# Substitutions in a minibinder against cobalt-precorrin-8 methylmutase

The target was bacterial cobalt-precorrin-8 methylmutase.

Target sequence: MSATGTDQKDRSHIYKLYESPVAPEEIEARSFEAIDQEATSHSFSDDEWIVVRRMIHTTADFSLIGDVKFSPGAIQSACEALRAGASLYADSNMIKSGLSLMRLKAVFPDYTKDKILCHIADEDVAEECKKAGLPRSLYAIRKARPHLDGAVIAIGNAPVALLELNRMIAEGEVKPAVVIAMPVGFVHVIESKEELMGIDAEYITIQGRRGGSGIAVSVVHSLLAIASDQKSGD

Starting binder sequence: GVNLRDFFTPQDFEELKQLLAVDDPEQFLNFELATIRSMSPERQRAVLRAKIAFTKDFLQDTEDEKIRRLLRKLIRVYQRELASV

Computed backbone of the complex, before any changes:
Amino acid sequence: MSATGTDQKDRSHIYKLYESPVAPEEIEARSFEAIDQEATSHSFSDDEWIVVRRMIHTTADFSLIGDVKFSPGAIQSACEALRAGASLYADSNMIKSGLSLMRLKAVFPDYTKDKILCHIADEDVAEECKKAGLPRSLYAIRKARPHLDGAVIAIGNAPVALLELNRMIAEGEVKPAVVIAMPVGFVHVIESKEELMGIDAEYITIQGRRGGSGIAVSVVHSLLAIASDQKSGD
Amino acid sequence: GVNLRDFFTPQDFEELKQLLAVDDPEQFLNFELATIRSMSPERQRAVLRAKIAFTKDFLQDTEDEKIRRLLRKLIRVYQRELASV
């Protein structure tokens, strides 16, 4: 019995899906194939393209191709860290909530959500921020400092977190495995990204003001796919 | 277009600071909406649908009722914006 319940002459496209069902993972693969066909010429490596393609899939924005920047060792360093069960830092609870434990465990079976650090809601961070009169995201990433060596760092919103991270890297306090730098906004955003690209760090970022938690999550998930040896179109 | 104060109370904006990791969530969300509004109508629809889907995925995986309430409001913001394209 059809979902419409009667003999309908012209059917919406959903009825084609009922006749030839497509699994959720096949829908994603078809999206990637469509993105591959629509993409303009680019100079990304195969692994870099896996990352950029997922970013386009998440945002529906092909113009990202011109602005995404990778440091030379970003993907290799990130994948090695993820296979080793490295800590993740998330600047927001939206990133922490959006990171798939199933995908993390596919790469490192003993991974737990506790290894995803997000201190933005911590009471001591709130107290320090209020006492100093400075942004909460600054103190959240400072609290994470003992865990940032070898970590995968995902910044999706807060440029001040990235500015402080840049200082810690430039002054030799920490050496993350990779900085996924996707802050968004009007103030400090461009400067924080340009500074990151000029210091001794592995990074993945989007030049300009674009970013966001969704893009940061999509980058981590694409790195997990690469780390597990999954390839586009699997 | 959307007026964020139709969806969020001052208390909601305070809670959004933690959810979004920003000191001024109203400015942050207005920046997002302004960026979307600068796009072609077809592009606006695609981006807004993607943001709604992404936020719904978060909602499905989140157990904290305070966070879930904010995510539902955020979905309504994007849905209202989509409706006005």
């Amino acid at each position: 019995m059809s979902a419409t319940g009667t003999d309908q002459k012209d059917r919406s496209h959903i009825y084609k899906l009922y006749e030839s069902p497509v699994a959720p993972e096949e829908i994603e693969a078809r999206s990637f194939e469509a993105i591959d066909q629509e993409a303009t010429s680019h100079s990304f490596s195969d692994d870099e393209w896996i990352v950029v393609r997922r970013m386009i899939h998440t945002t529906a924005d092909f113009s990202l191709i011109g602005d995404v920047k990778f440091s030379p060792g970003a993907i290799q360093s990130a994948c090695e860290a993820l296979r080793a069960g490295a800590s993740l830092y998330a600047d927001s609870n939206m990133i922490k909530s959006g990171l798939s434990l199933m995908r993390l465990k596919a790469v490192f079976p003993d991974y737990t959500k506790d290894k995803i650090l997000c201190h933005i809601a911590d009471e001591d961070v709130a107290e320090e921020c209020k006492k100093a009169g400075l942004p909460r995201s600054l103190y959240a990433i400072r609290k994470a400092r003992p865990h940032l060596d070898g970590a995968v760092i995902a910044i999706g919103n807060a440029p001040v977190a990235l500015l402080e991270l840049n200082r810690m890297i430039a002054e030799g306090e920490v050496k993350p495995a990779v900085v996924i730098a996707m802050p968004v906004g009007f103030v400090h955003v461009i400067e924080s990204k340009e500074e990151l690209m000029g210091i001794d760090a592995e990074y993945i970022t989007i030049q300009g003001r674009r970013g966001g938690s969704g893009i940061a999550v999509s980058v981590v998930h694409s790195l997990l796919a690469i780390a597990s040896d999954q390839k586009s179109g699997d | 277009g959307v007026n964020l104060r139709d969806f969020f109370t001052p208390q909601d904006f305070e809670e959004l600071k933690q959810l979004l990791a920003v000191d001024d969530p109203e400015q942050f969300l207005n920046f997002e909406l302004a960026t979307i509004r600068s796009m072609s109508p077809e592009r606006q629809r695609a981006v807004l649908r993607a943001k709604i889907a992404f936020t719904k995925d978060f909602l499905q995986d989140t157990e904290d009722e305070k966070i879930r309430r904010l995510l539902r409001k955020l979905i309504r913001v994007y849905q209202r914006e989509l409706a006005s394209v």

All structures and binding outcomes here were predicted computationally, and none was measured in an experiment.

## Trial 1: F54→W

Taken alone, the F54→W variant was predicted to bind about as tightly as the starting design, the first incumbent. F54, in binder helix 3, rested against target G214 and V217. Tryptophan kept G214, gave up V217 and reached target T58, M94 and S213. The larger ring seemed to fit without adding any advantage, so F54 stayed.

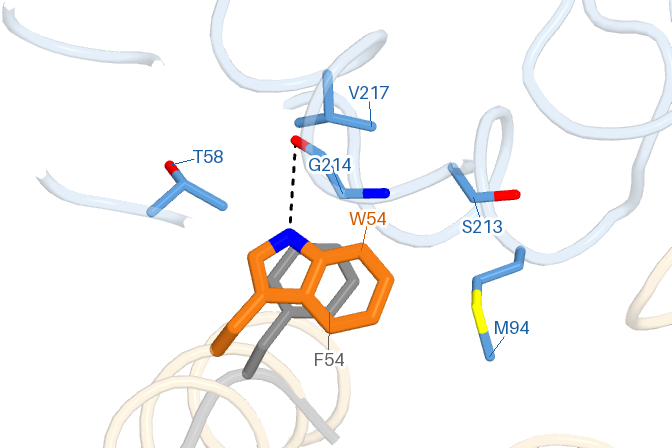
F54→W, with the old side chain in gray, the new one in orange, and target T58, M94, S213, G214 and V217 in blue. The close-ups each come from a single predicted structure, whose polar contacts are dashed; only those that persist from model to model count as bonds in the text.

## Trial 2: F28→H

Swapped into the incumbent, F28→H made little difference to predicted binding. F28, in binder helix 2, lay against target N157 and V184. Histidine kept those contacts and hydrogen-bonded to N157, which binder V22 now also touched. An interface hydrogen bond replaces bonds to water, which may explain why this one gained nothing. F28 was retained.

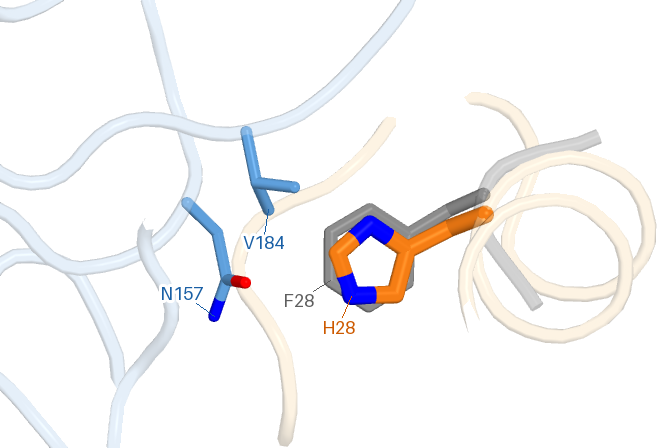
F28→H beside target N157 and V184.

## Trial 3: L20→F

The thing to know about L20→F is that it left the modelled interaction about as strong as before. This position in binder helix 1 hydrogen-bonded to target N157 through its backbone with either side chain. The phenylalanine also touched target M94, as did binder L71, but the extra packing brought no evident benefit and L20 stayed.

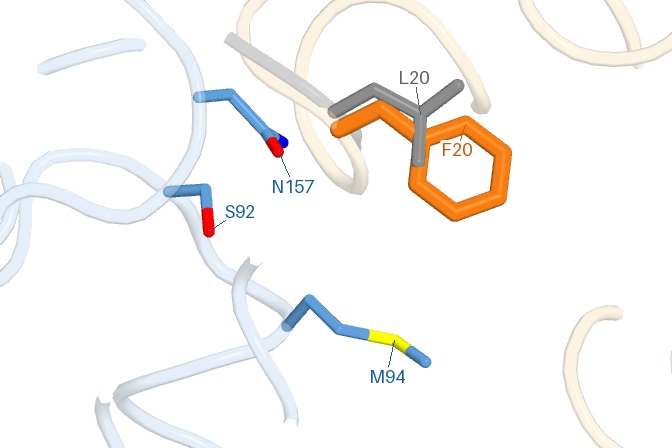
L20→F with target S92, M94 and N157.

## Trial 4: Q18→H

Once the binder acquired Q18→H, the complex was predicted to be more stable. Q18, in binder helix 1, sat against target I120 and A121. Histidine kept these, added target R136 and formed a backbone-to-backbone hydrogen bond with target N93, while binder F31 lost touch with target G185. The flat ring may have settled against this patch better than a flexible glutamine. This variant became the incumbent.

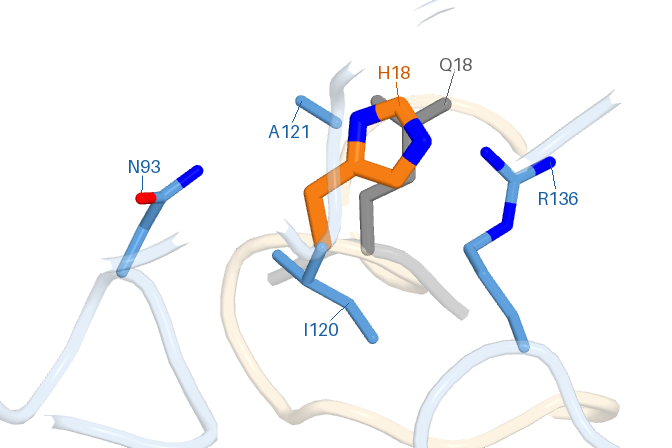
Q18→H among target N93, I120, A121 and R136.

## Trial 5: H18→D

On its own, H18→D was expected to bind less tightly than the incumbent. Aspartate preserved the backbone bond to target N93 and the contact with A121, and formed a salt bridge with R136, but it no longer packed against I120. Binder I67 also lost target S97, and binder R43 came near the similarly charged target R210. The salt bridge apparently could not make up for these changes, so H18 remained.

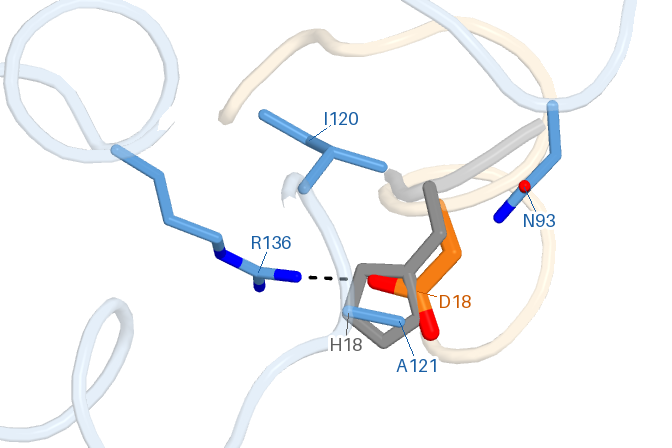
H18→D with target N93, I120, A121 and R136.

## Trial 6: A21→G

Placed in the incumbent, A21→G did not appreciably alter computed binding. A21, in the binder loop after helix 1, nestled against target D91, S92 and I120, which glycine only grazed. Binder H18 and T62 also lost their packing with target R136 and S97, respectively. The methyl group seemed dispensable, but with nothing gained, A21 stayed.

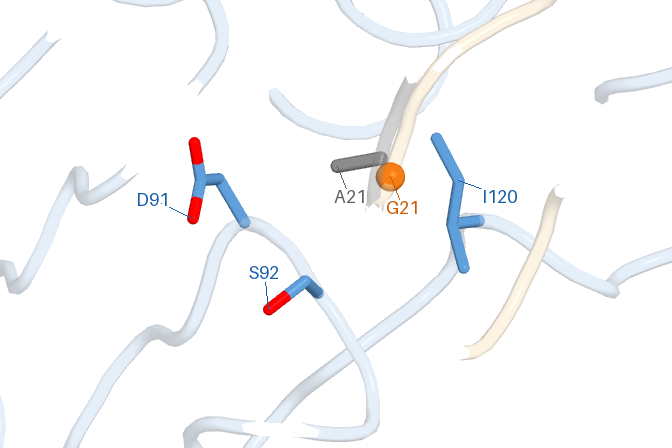
A21→G next to target D91, S92 and I120.

## Trial 7: F31→I

The main point about F31→I was that predicted affinity hardly moved. Either residue at this position in binder helix 2 leaned on target F186, suggesting that a branched aliphatic group could stand in for the ring. Binder I67 lost contact with target S97 at no apparent cost. The incumbent kept F31.

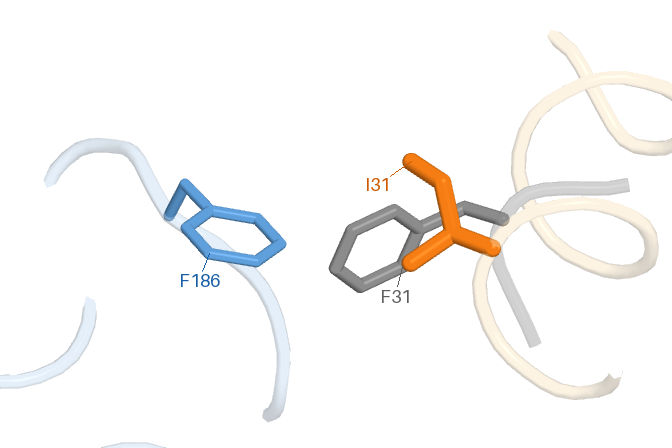
F31→I beside target F186.

## Trial 8: F28→N

With F28→N in the binder, the modelled complex was less stable. In the incumbent, F28 covered target V184, whereas asparagine only brushed V184 and N157. Binder T62 also came away from target S97. Since histidine had been tolerated here, the likely problem was the loss of a ring large enough to reach V184, more than polarity itself. The substitution was dropped.

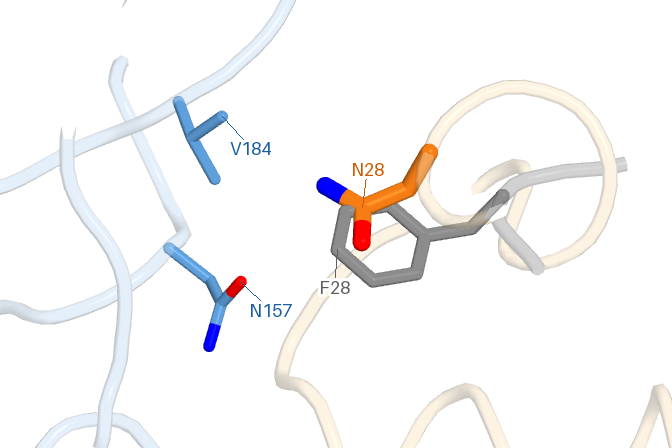
F28→N with target N157 and V184.

## Trial 9: F58→E

By itself, the F58→E variant was predicted to bind about as well as the incumbent. F58, in binder helix 3, contacted target M94, G98, G214 and V217. Glutamate kept only M94 and G98 but hydrogen-bonded to the G98 backbone. Binder H18 also gained a hydrogen bond to target R136, and binder L71 met target M94. Gains and losses may have cancelled, and the incumbent was unchanged.

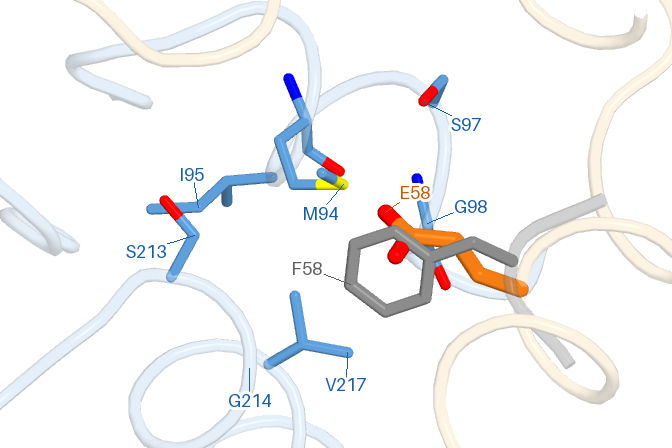
F58→E near target M94, S97, G98, G214 and V217.

## Trial 10: D61→L

Introduced into the incumbent, D61→L boosted predicted binding. D61, in binder helix 3, had only skimmed target S97, G98 and S100. Leucine settled onto G98, and binder L71 picked up target M94. Glycine leaves the neighbouring backbone exposed, and a nonpolar side chain could plausibly cover it more cheaply than a carboxylate, which is costly to strip of water. L61 was carried forward with H18.

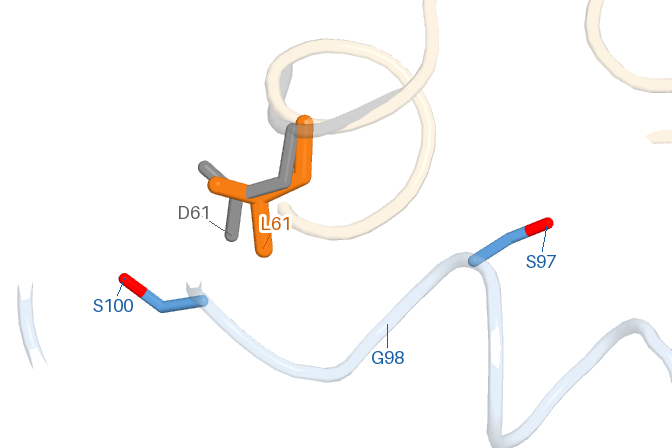
D61→L alongside target S97, G98 and S100.

## Trial 11: F58→V

The thing to know about F58→V is that it greatly strengthened the predicted interaction. Phenylalanine had touched target M94, G98 and V217, and valine exchanged V217 for S97. One turn away, binder F54 traded target T58 for M94. A compact side chain may have let binder helix 3 sit more snugly against the target helix bearing M94, S97 and G98. V58 joined H18 and L61 in the incumbent.

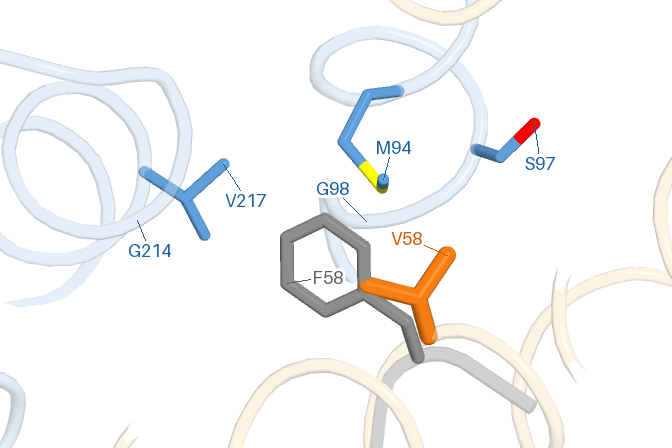
F58→V with target M94, S97, G98, G214 and V217.

## Trial 12: L19→S

When the binder took on L19→S, the complex was computed to be far less stable. L19, in binder helix 1, packed against target N93 and M94 and made a backbone-to-backbone hydrogen bond with M94. Serine retained that bond and added a backbone hydrogen bond to target S92, but the packing disappeared. This pointed to leucine's nonpolar bulk as the important contribution, and L19 was kept.

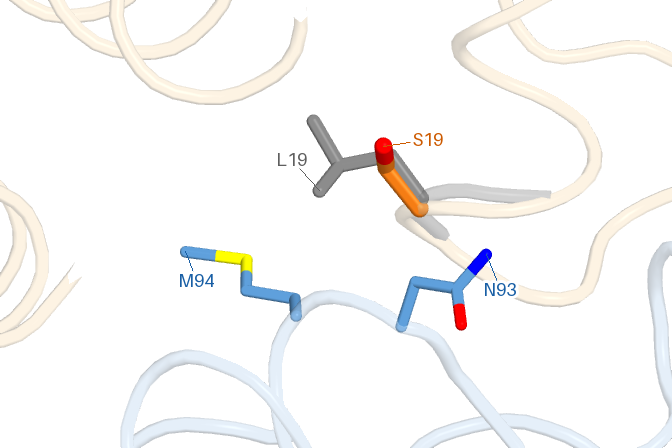
L19→S beside target N93 and M94.

## Trial 13: I67→R

Taken alone, the I67→R variant was expected to bind far less tightly than the incumbent. I67, in binder helix 4, rested on target N93. The variant could not be placed reliably on the target, so there were no new contacts to explain the result. A long, charged side chain might be hard to accommodate here, but that is conjecture. I67 stayed.

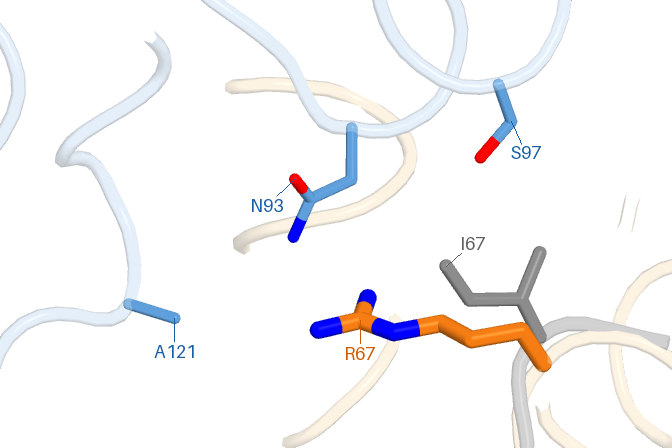
I67→R, overlaid on the incumbent's pose, with target N93, S97 and A121.

## Trial 14: A21→E

Swapped into the incumbent, A21→E severely impaired modelled binding. Glutamate touched target D91, S92 and I120, as alanine had, but brought its negative charge close to that of D91. Binder H18 also lost target I120. Given that glycine had been tolerated, charge repulsion and crowding were both plausible causes, though this trial could not separate them. The substitution was discarded.

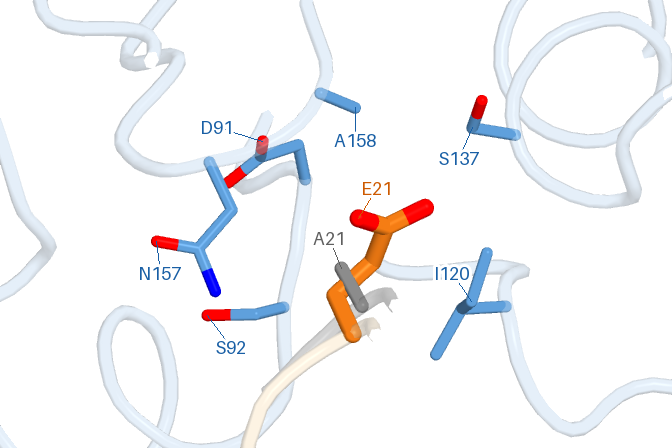
A21→E among target D91, S92, I120, S137, N157 and A158.

## Trial 15: F54→H

What mattered about F54→H was that it weakened the predicted interaction. F54 by now spanned target M94, S213, G214 and V217, while histidine reached only G214. Together with the earlier tolerance of tryptophan, this suggested that the site needed a large hydrophobic surface, which a smaller, more polar ring could not supply. F54 remained.

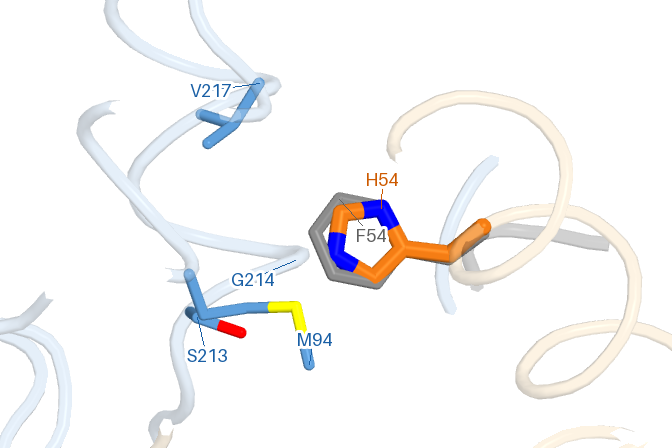
F54→H with target M94, S213, G214 and V217.

## Trial 16: F31→Y

With F31→Y in place, the complex was predicted to be about as stable as before. Tyrosine lay against target F186 just as phenylalanine had, and its hydroxyl found no new partner on the target. As with isoleucine, a reasonably large nonpolar surface seemed to be enough. The incumbent retained F31.

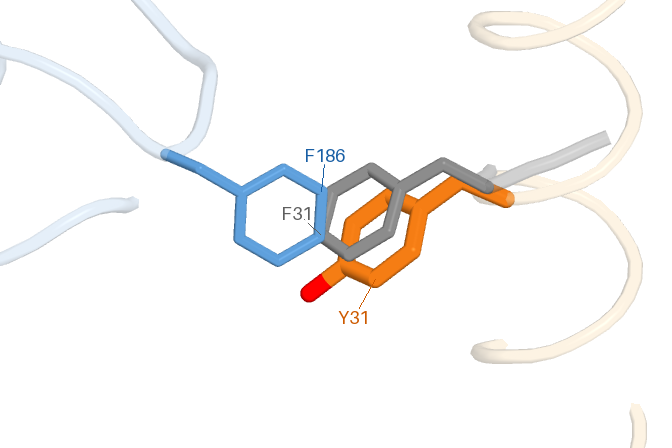
F31→Y next to target F186.

## Trial 17: I67→F

On its own, the I67→F variant was computed to bind less tightly than the incumbent. Phenylalanine kept the contact with target N93, and binder H18 and L19 gained backbone hydrogen bonds to that residue. However, H18 stopped packing against target R136, and binder A21 lost target D91. The bulkier side chain may have disturbed the seating of binder helix 1 and the following loop. I67 was kept.

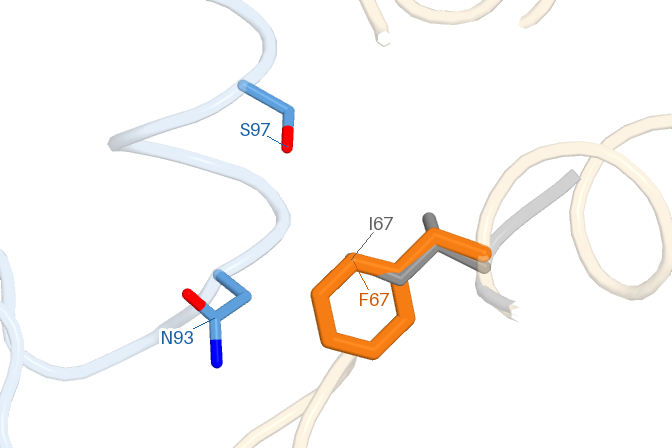
I67→F beside target N93 and S97.

## Trial 18: V58→Y

Put into the incumbent, V58→Y sharply reduced predicted binding. Tyrosine kept target M94 and G98, reached V217 and hydrogen-bonded to the M94 backbone. It gave up valine's contact with target S97, and binder L61 lost target S100. Restoring a large ring probably undid the close fit that valine had allowed, so V58 stayed.

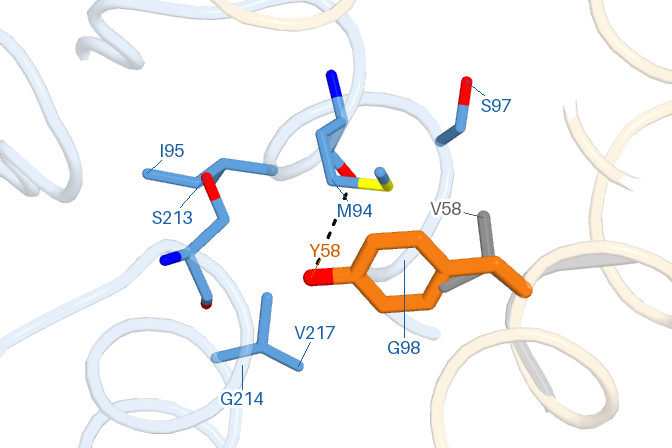
V58→Y near target M94, S97, G98, G214 and V217.

## The final design

The best design in the series carried Q18→H/F58→V/D61→L. It was predicted to bind far better than the starting design, and its interface was modelled with confidence.

Final binder sequence: GVNLRDFFTPQDFEELKHLLAVDDPEQFLNFELATIRSMSPERQRAVLRAKIAFTKDVLQLTEDEKIRRLLRKLIRVYQRELASV

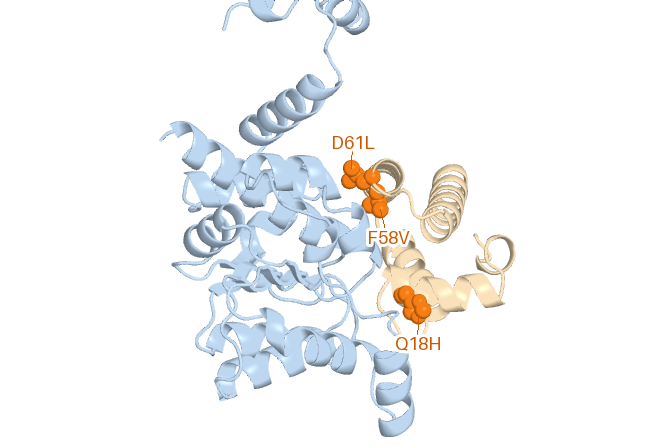
The whole final complex, with the target in pale blue, the binder in pale orange and the side chains that differ from the start as orange spheres.

## What this target wants from a binder

The predictions favored close packing around the target stretch from N93 to S100. On one side, the backbones of binder H18, L19 and L20 hydrogen-bonded to target N93, M94 and N157, respectively. Side chains still mattered there. Position 18 did best with histidine against target I120, A121 and R136, and position 19 strongly preferred leucine to serine, while position 20 also accepted phenylalanine. Binder position 21, beside target D91, favored a small, uncharged residue.

Along binder helix 3, the preferred pattern was a large hydrophobic ring at 54, a compact valine at 58 and a nonpolar leucine at 61. At binder position 67, isoleucine suited target N93 better than either larger replacement. Binder helix 2 was more permissive, accepting phenylalanine or histidine at 28 against target V184, and phenylalanine, tyrosine or isoleucine at 31 against target F186.

On the binder, the predictions argued against acidic residues at 18 and 21, smaller polar residues at 19, 28 and 54, aromatic rings at 58, and arginine or phenylalanine at 67. Several variants gained a hydrogen bond or salt bridge and still had weaker predicted binding, so a new polar contact was generally a poor trade for packing that already fitted.